The starting design is a 63-residue minibinder, mostly helical with one short strand, and the model finds no settled place for it on its target, a salivary secreted peptide from Polyneoptera. All structures and effects described here are computed rather than measured.

Target sequence: MKEQCALLAVLLVVVHSAYQPFEPNPVEYGIVQQAALRNNTHNLVSGWRQYGDRILYRGVIKESYKFLGTSTAEFKYPAWGYRSETITCVLAVDQYPKDTGGYVNITSGGVGLKQVSLSFKSQFSRGLQYVVEVYGM

Starting binder: DDEAMLDYLASIPQEILAEYYAEWAQERGLPTELGREFDDEADPFAHARDFFAVFERKRRERQ

Here is the predicted structure of the unmutated complex.
């Protein structure tokens, strides 16, 4: 029993250490952050990457356009249950060209908390496509 | 271009758009309520351009 607990503890530390020191490659991090900063009205940039944080979520939010109408979407992290990490950075980066992206707001949680909810709304007769990333430690 | 067209349409009161859209959709056997999804895999603005051409012509004729 004590040997099994020691092995579990070592295994958890090794797995945790392998994922904890995350330094995104400079091109990937720079491109995503630069796109978010360049398009502030259609992107969400909340908080900043911190030394020792790691990616907690990455995914795509996509909704088809509605002619002479608007589309909406909701995002929640975590999708279910609870996570112990404190959020350091939330990014929602618009993938549409020019100024045709939607609008994104934090409706709950966010940086300094352990969960976040986002609400998306498209422009008139346009859809939505965003890359969402959540970082924390 | 398509973006300028949509911006112009967005400037028109929704009740006016709804009347013209209902005519346009009825002529094509489509539902007449706004906010219809069209297939976005091919040309997502084809229906918008067709509607816009009809809308402009009818507005001009009625003014």
């Amino acid at each position: 029993m004590k040997e099994q607990c020691a092995l579990l503890a070592v295994l958890l530390v090794v797995v945790h250490s392998a994922y904890q020191p995350f330094e995104p490659n400079p091109v990937e991090y720079g491109i995503v952050q630069q796109a978010a900063l360049r398009n502030n009205t259609h992107n969400l940039v909340s908080g900043w990457r911190q030394y020792g944080d790691r990616i907690l979520y990455r995914g795509v939010i996509k909704e088809s356009y509605k002619f002479l109408g608007t589309s909406t979407a909701e995002f929640k992290y975590p999708a279910w249950g609870y996570r112990s990490e404190t959020i350091t950075c939330v990014l929602a980066v618009d993938q549409y060209p020019k100024d045709t992206g939607g609008y994104v707001n934090i409706t709950s949680g966010g940086v300094g908390l352990k969960q976040v909810s986002l609400s998306f709304k498209s422009q008139f007769s346009r859809g939505l496509q965003y890359v969402v990333e959540v970082y924390g430690m | 271009d398509d973006e300028a067209m949509l911006d112009y349409l967005a400037s028109i009161p929704q009740e006016i758009l709804a009347e013209y859209y209902a005519e346009w959709a009825q002529e094509r056997g489509l539902p007449t309520e706004l906010g219809r999804e069209f297939d976005d895999e091919a040309d997502p603005f084809a229906h918008a351009r067709d509607f816009f051409a009809v809308f402009e012509r009818k507005r001009r004729e009625r003014q």

Each variant is built on the parent sequence, meaning the best design so far, and all substitutions are in the binder.

The variant L9→F/A10→E/P31→S is predicted to weaken binding. It adds an aromatic ring and a negative charge to the first helix and removes a loop proline. Neither design docks reliably, so contacts cannot explain the decline, and the starting design remains the parent sequence.

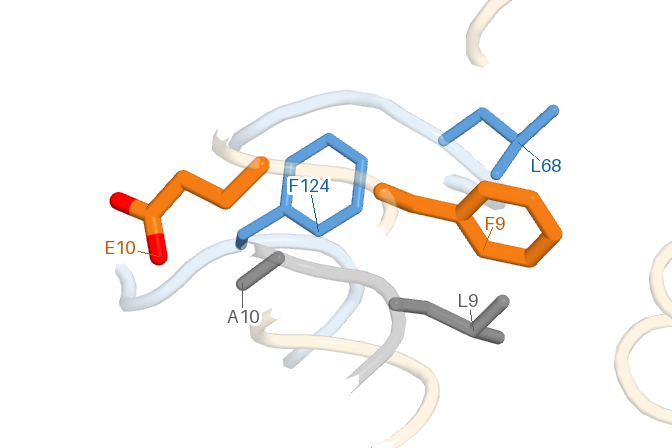
L9→F and A10→E with target L68 and F124, showing old side chains in gray, new ones in orange and target residues in blue. Only one of the repeated predictions is pictured each time, with dashes for its possible hydrogen bonds; the description keeps to bonds found in a majority of the models.

With Q14→L, in the second helix, predicted affinity rises. The binder now takes a defined position, with L14 grazing target L68 and F124. Leucine plausibly suits these nonpolar neighbors better than a polar amide does, although such light contact may not be the whole explanation. This variant becomes the parent sequence.

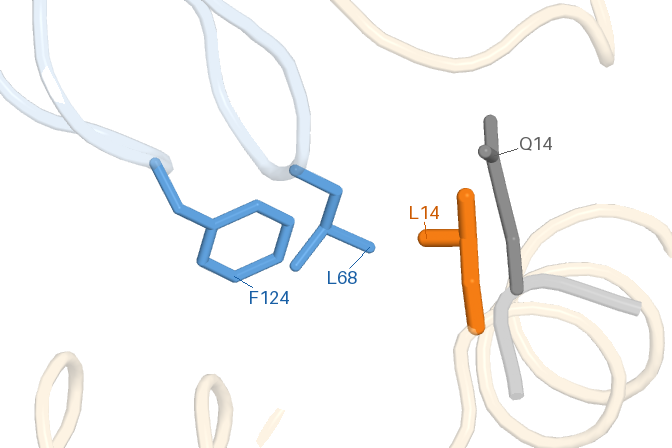
Q14→L with target L68 and F124.

L14→F/R36→L/F45→V is predicted to bind far worse. In the parent sequence, L14 brushes the target, the backbone of strand residue R36 hydrogen-bonds to that of target F67, and F45 in the third helix rests against target Y65. The variant loses its defined placement, and the three substitutions cannot be separated from this result alone.

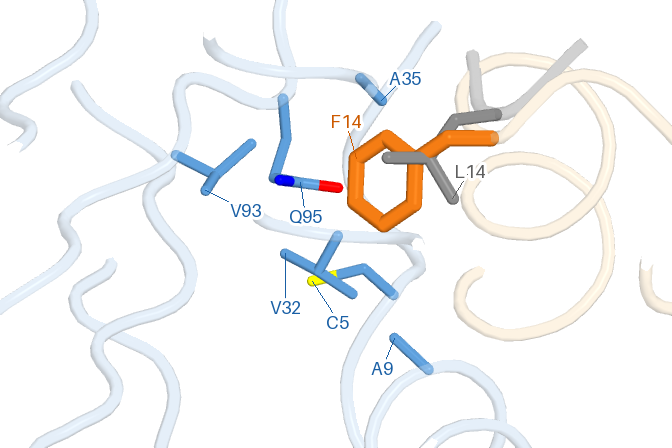
L14→F, with the old binder overlaid on the new pose, and target C5, A9, V32, A35, V93 and Q95.

R36→L on its own is expected to hurt greatly, leaving the binder's position uncertain. Leucine could in principle make the same backbone hydrogen bond to target F67, so that contact does not explain the loss. In this sequence, arginine may help hold the strand in a suitable shape.

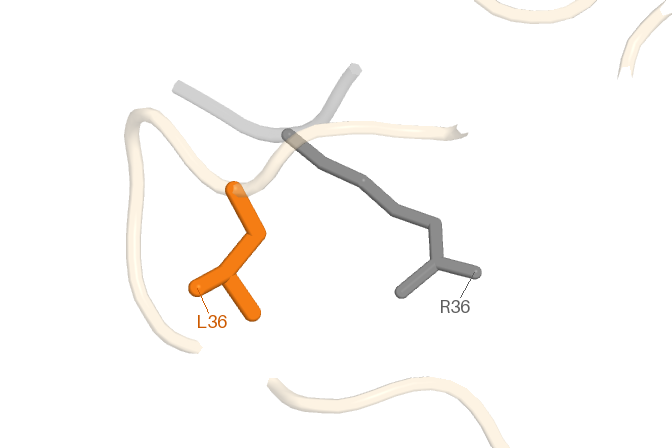
R36→L, with no target residue near enough to be drawn.

Predicted affinity falls sharply with G35→W. The strand glycine pairs with target F67 through a backbone hydrogen bond, and with tryptophan there is no dependable complex. A large ring may be hard to accommodate where two backbones approach so closely.

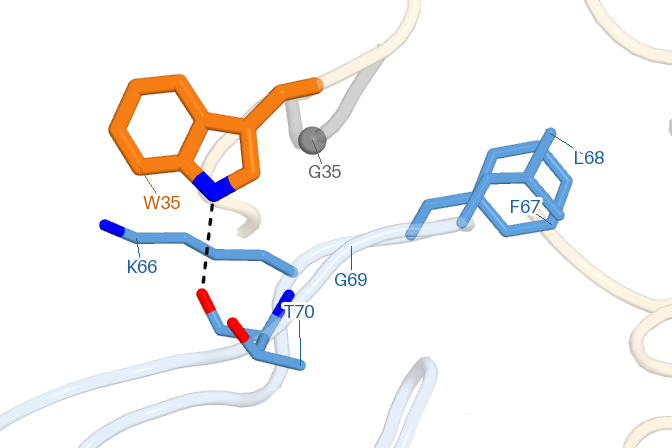
G35→W with target K66, F67, L68, G69 and T70.

G35→Q makes the design much less likely to bind, by the model. The pairing with target F67 again gives way to an uncertain placement. Since a flexible polar side chain fares as poorly as a bulky aromatic one, the position probably depends on glycine's small size or its unusual backbone freedom.

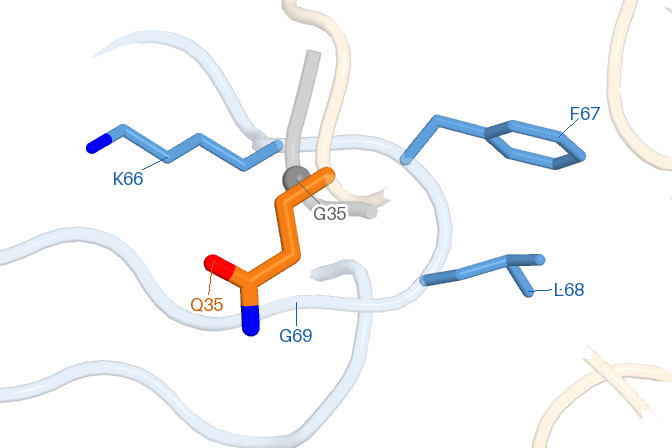
G35→Q with target K66, F67, L68 and G69.

The combination L17→Q/F38→L/F51→V is predicted to weaken binding greatly. Beforehand, L17 in the second helix skims target L68 and F124, strand residue F38 lies against F67, and F51 in the third helix meets F67 and L68. The variant does not settle on the target, perhaps because one polar and two smaller side chains leave this hydrophobic patch poorly covered.

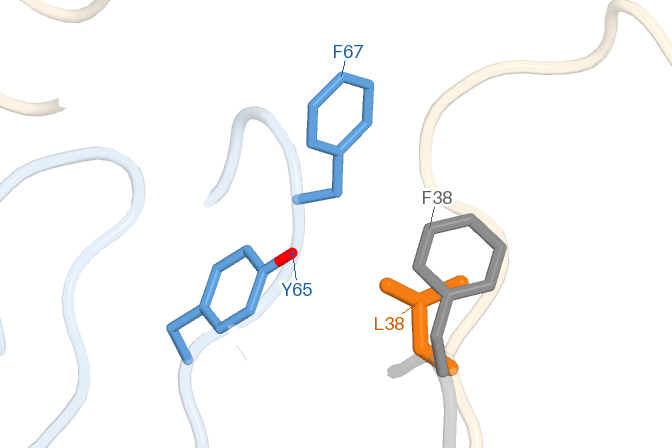
F38→L with target Y65 and F67.

E37→K leaves predicted affinity about the same. Both side chains lie along target K66 from the binder's strand, and lysine adds a salt bridge to target E63. That a charge reversal matters so little suggests that packing by a long side chain counts for more here than the sign of its charge. The parent sequence keeps E37.

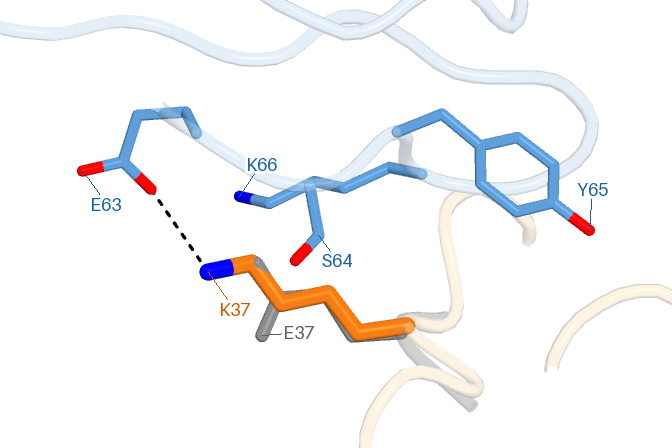
E37→K with target E63, S64, Y65 and K66.

The loop substitution L34→Y is expected to hurt badly. Leucine, just ahead of the strand, sits against target L68, whereas the tyrosine variant has no reliable placement. A rigid ring with a polar tip may fit this nonpolar contact poorly.

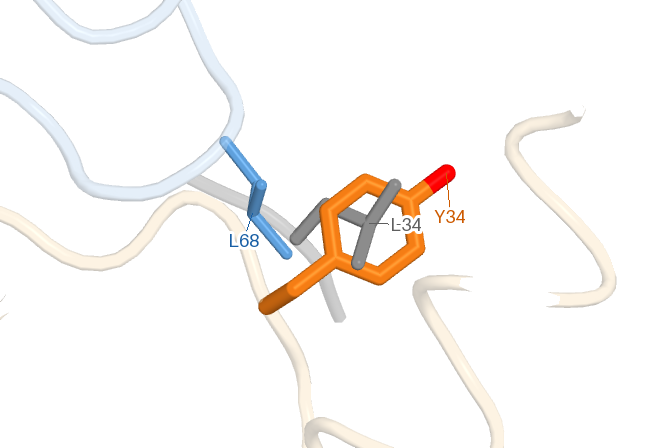
L34→Y with target L68.

E37→A is predicted to bind much worse. Alanine removes most of the side chain that lies along target K66, and the docking becomes uncertain. Together with the lysine result, this suggests that position 37 needs reach, though alanine's preference for helices could also unsettle the strand.

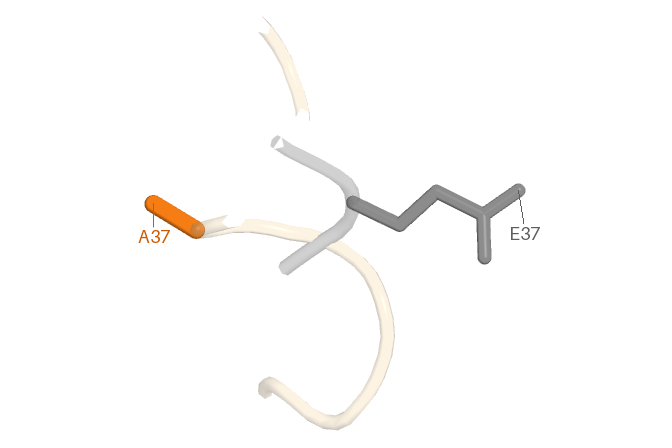
E37→A, with the old binder overlaid on the new pose and no target residue near enough to be drawn.

With E3→R/L6→F/L14→E, predicted affinity drops steeply. In the parent's first helix, E3 forms a salt bridge with target R126 and L6 contacts F67, while L14 sits at the fringe of target L68 and F124. No clear arrangement survives. Repulsion between arginines, crowding by the new ring and a charge beside nonpolar residues are all possible causes.

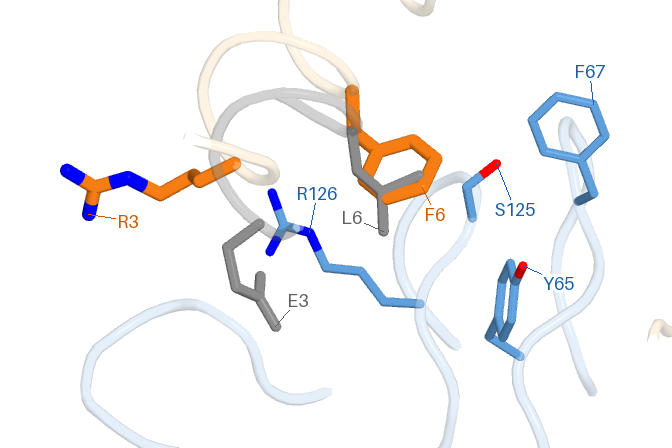
L6→F and E3→R with target Y65, F67, S125 and R126.

F45→Y/A48→I/F51→A, all in the third helix, is far less likely to bind, by the model. The original residues meet target Y65 through F45, F67 through A48, and both F67 and L68 through F51. The variant cannot be placed with confidence. Adding bulk at 48 while removing a ring at 51 may distort the surface that receives target F67, and the new hydroxyl at 45 could also contribute.

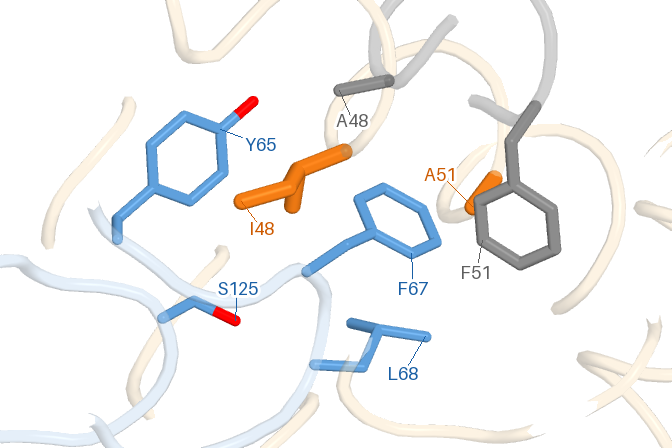
A48→I and F51→A with target Y65, F67, L68 and S125.

L9→M is predicted to weaken binding severely. Leucine in the first helix presses against target F67, and with methionine the binder has no settled position. Both are hydrophobic, so leucine's branched, less flexible shape may be what matters.

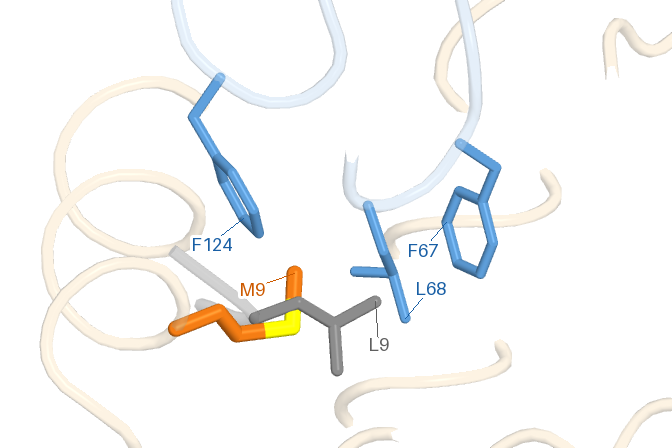
L9→M with target F67, L68 and F124.

L34→M/R36→L/P44→M is predicted to strengthen binding greatly. M34 keeps the contact with target L68, and L36 keeps the backbone bond to F67. In the third helix, P44 offers a backbone hydrogen bond to target Y65, whereas M44 lays its side chain against both Y65 and F67. Elsewhere, binder L9 gains contact with target F124, E37 reaches S64, and F38 exchanges its packing against F67 for a backbone bond to Y65. Binder L6 loses its contact with target F67, and D7 its salt bridge to R126.

Longer strand pairing and methionine's pliable fit against two rings could explain the gain, but no single substitution can be credited. R36→L, so unfavorable alone, is accommodated in this company, which shows how much an effect can depend on context. All three substitutions enter the parent sequence.

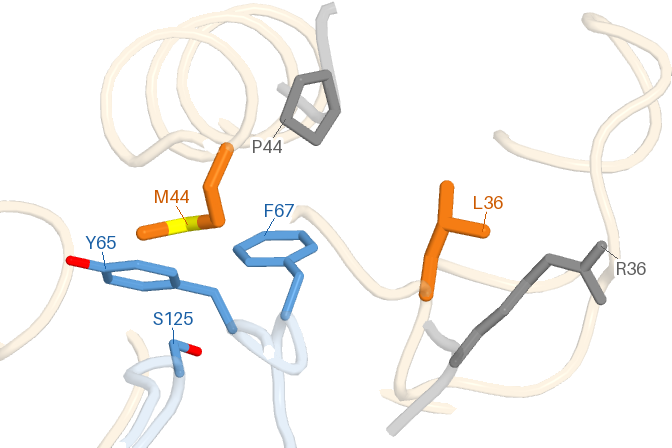
R36→L and P44→M with target Y65, F67 and S125.

Predicted affinity falls a long way with M34→D/E41→I/A48→L, and the binding position becomes unclear. Aspartate puts a charge where M34 meets target L68. In the third helix, isoleucine cannot make the salt bridge to target R126 formed by E41, which also contacts Y65, and leucine adds bulk where A48 meets F67. Any of these could be responsible.

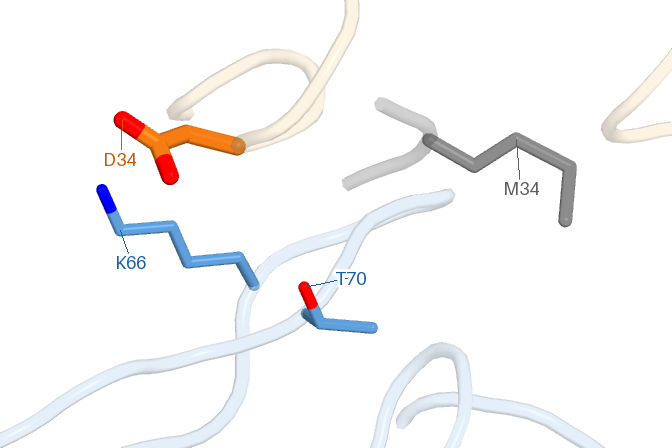
M34→D, with the old binder overlaid on the new pose, and target K66 and T70.

M34→V/E37→W/F51→I is expected to hurt substantially. The parent uses M34 against target L68, E37 against S64 and K66, and F51 against F67 and L68, while the variant finds no convincing fit. Valine and isoleucine branch near the backbone and may lack the reach of the residues they replace, and tryptophan may be too broad for its strand position.

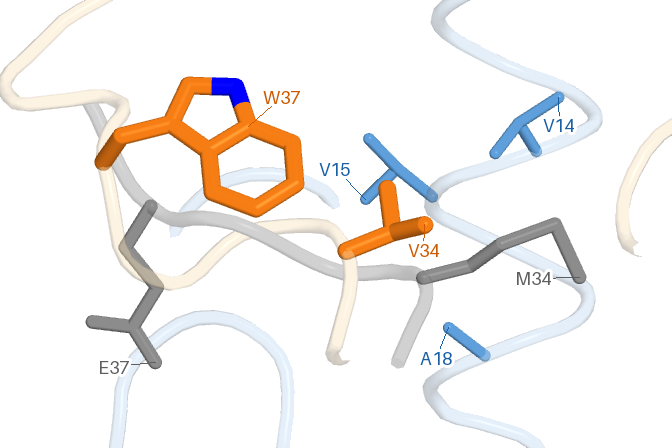
M34→V and E37→W, with the old binder overlaid on the new pose, and target V14, V15 and A18.

The variant F38→R/F45→L/F51→N is predicted to bind far worse. In the current parent, F38 pairs with the backbone of target Y65, F45 leans on R126, and F51 covers F67 and L68. Replacing three rings, two of them with polar groups, leaves no dependable complex and may disturb the binder's own core as well as the interface.

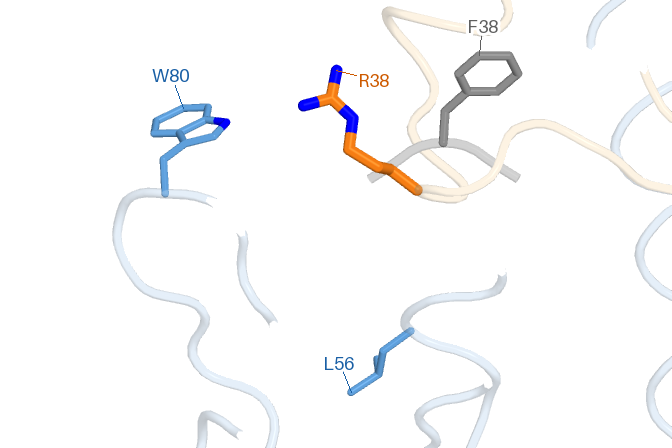
F38→R, with the old binder overlaid on the new pose, and target L56 and W80.

By the model, E3→Y/A10→W/D39→L is much less likely to bind. It removes the carboxylate through which E3 pairs with target R126 and replaces loop residue D39, which hydrogen-bonds to target S64. It also puts a large ring in the first helix where A10 meets target F124. With the placement now uncertain, lost polar contacts cannot be distinguished from crowding.

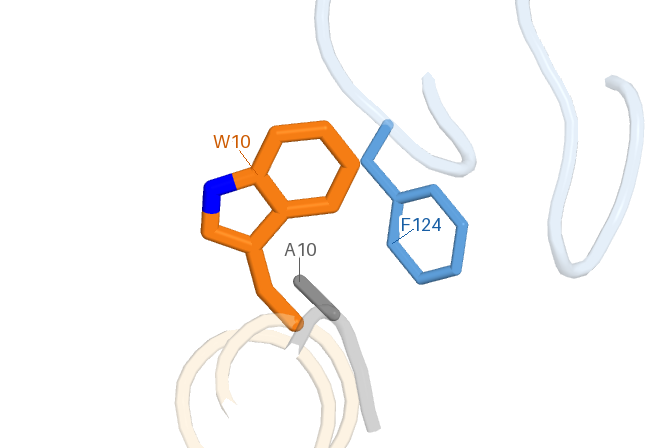
A10→W with target F124.

A10→Y/I12→V/D50→E is predicted to bind better. Y10 retains the contact with target F124, while loop position 12 and third-helix position 50 make no lasting target contact before or after. A broader aromatic surface against F124 is a plausible reason, although the other two substitutions could act through the binder's fold. All three are carried forward.

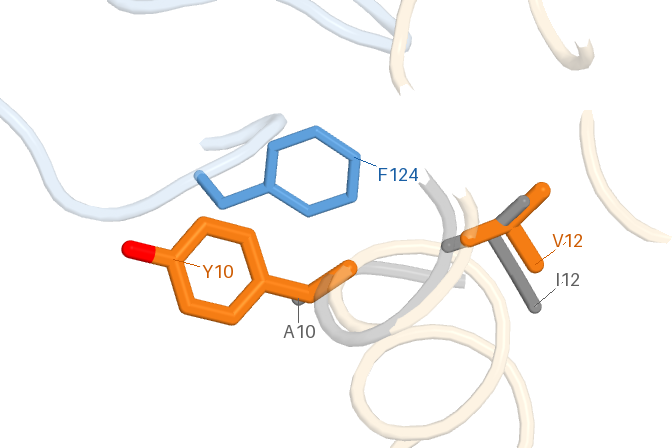
A10→Y and I12→V with target F124.

This last variant is the best design overall. It carries A10→Y/I12→V/Q14→L/L34→M/R36→L/P44→M/D50→E, has a confidently modelled interface, and is predicted to bind far better than the start.

Final binder: DDEAMLDYLYSVPLEILAEYYAEWAQERGLPTEMGLEFDDEADMFAHAREFFAVFERKRRERQ

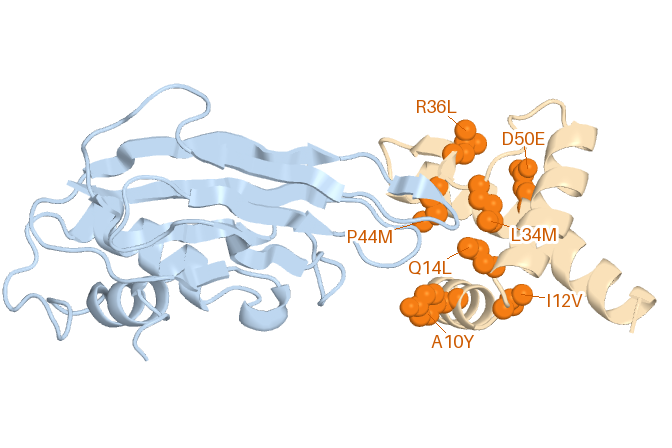
The whole final complex, with the target in pale blue, the binder in pale orange and side chains that differ from the start as orange spheres.

The predictions favor a binder that pairs a strand with target Y65 to F67 and surrounds the nearby hydrophobic side chains. Binder G35 and L36 bond to the backbone of target F67, and F38 to that of Y65. Glycine is preferred at 35 over both alternatives tried. Position 37 accepts a long side chain of either charge along target K66, but fares poorly as alanine.

Target F67 is the center of the packing, enclosed by binder L9, Y21, M44, H47, A48 and F51. Binder L9, Y21 and M34 cover target L68, L9 and Y10 meet F124, and L6 rests on S125. The favored pattern has leucine at 9 and, at the margin, at 14. On the weaker evidence of combined substitutions, it also has flexible methionines at 34 and 44, a small residue at 48, and rings at 10, 38 and 51. Acidic residues complete the rim, where binder E3 and E41 pair with target R126 and D39 hydrogen-bonds to S64.

The clearest things to avoid, by the model, are bulk at 35, tyrosine at 34, methionine at 9, shortening at 37, and leucine at 36 without the accompanying methionines. Variants that put charge beside the hydrophobic patch, shrink F51 or remove those rim acids are also disfavored, though each carries other substitutions that may share the blame.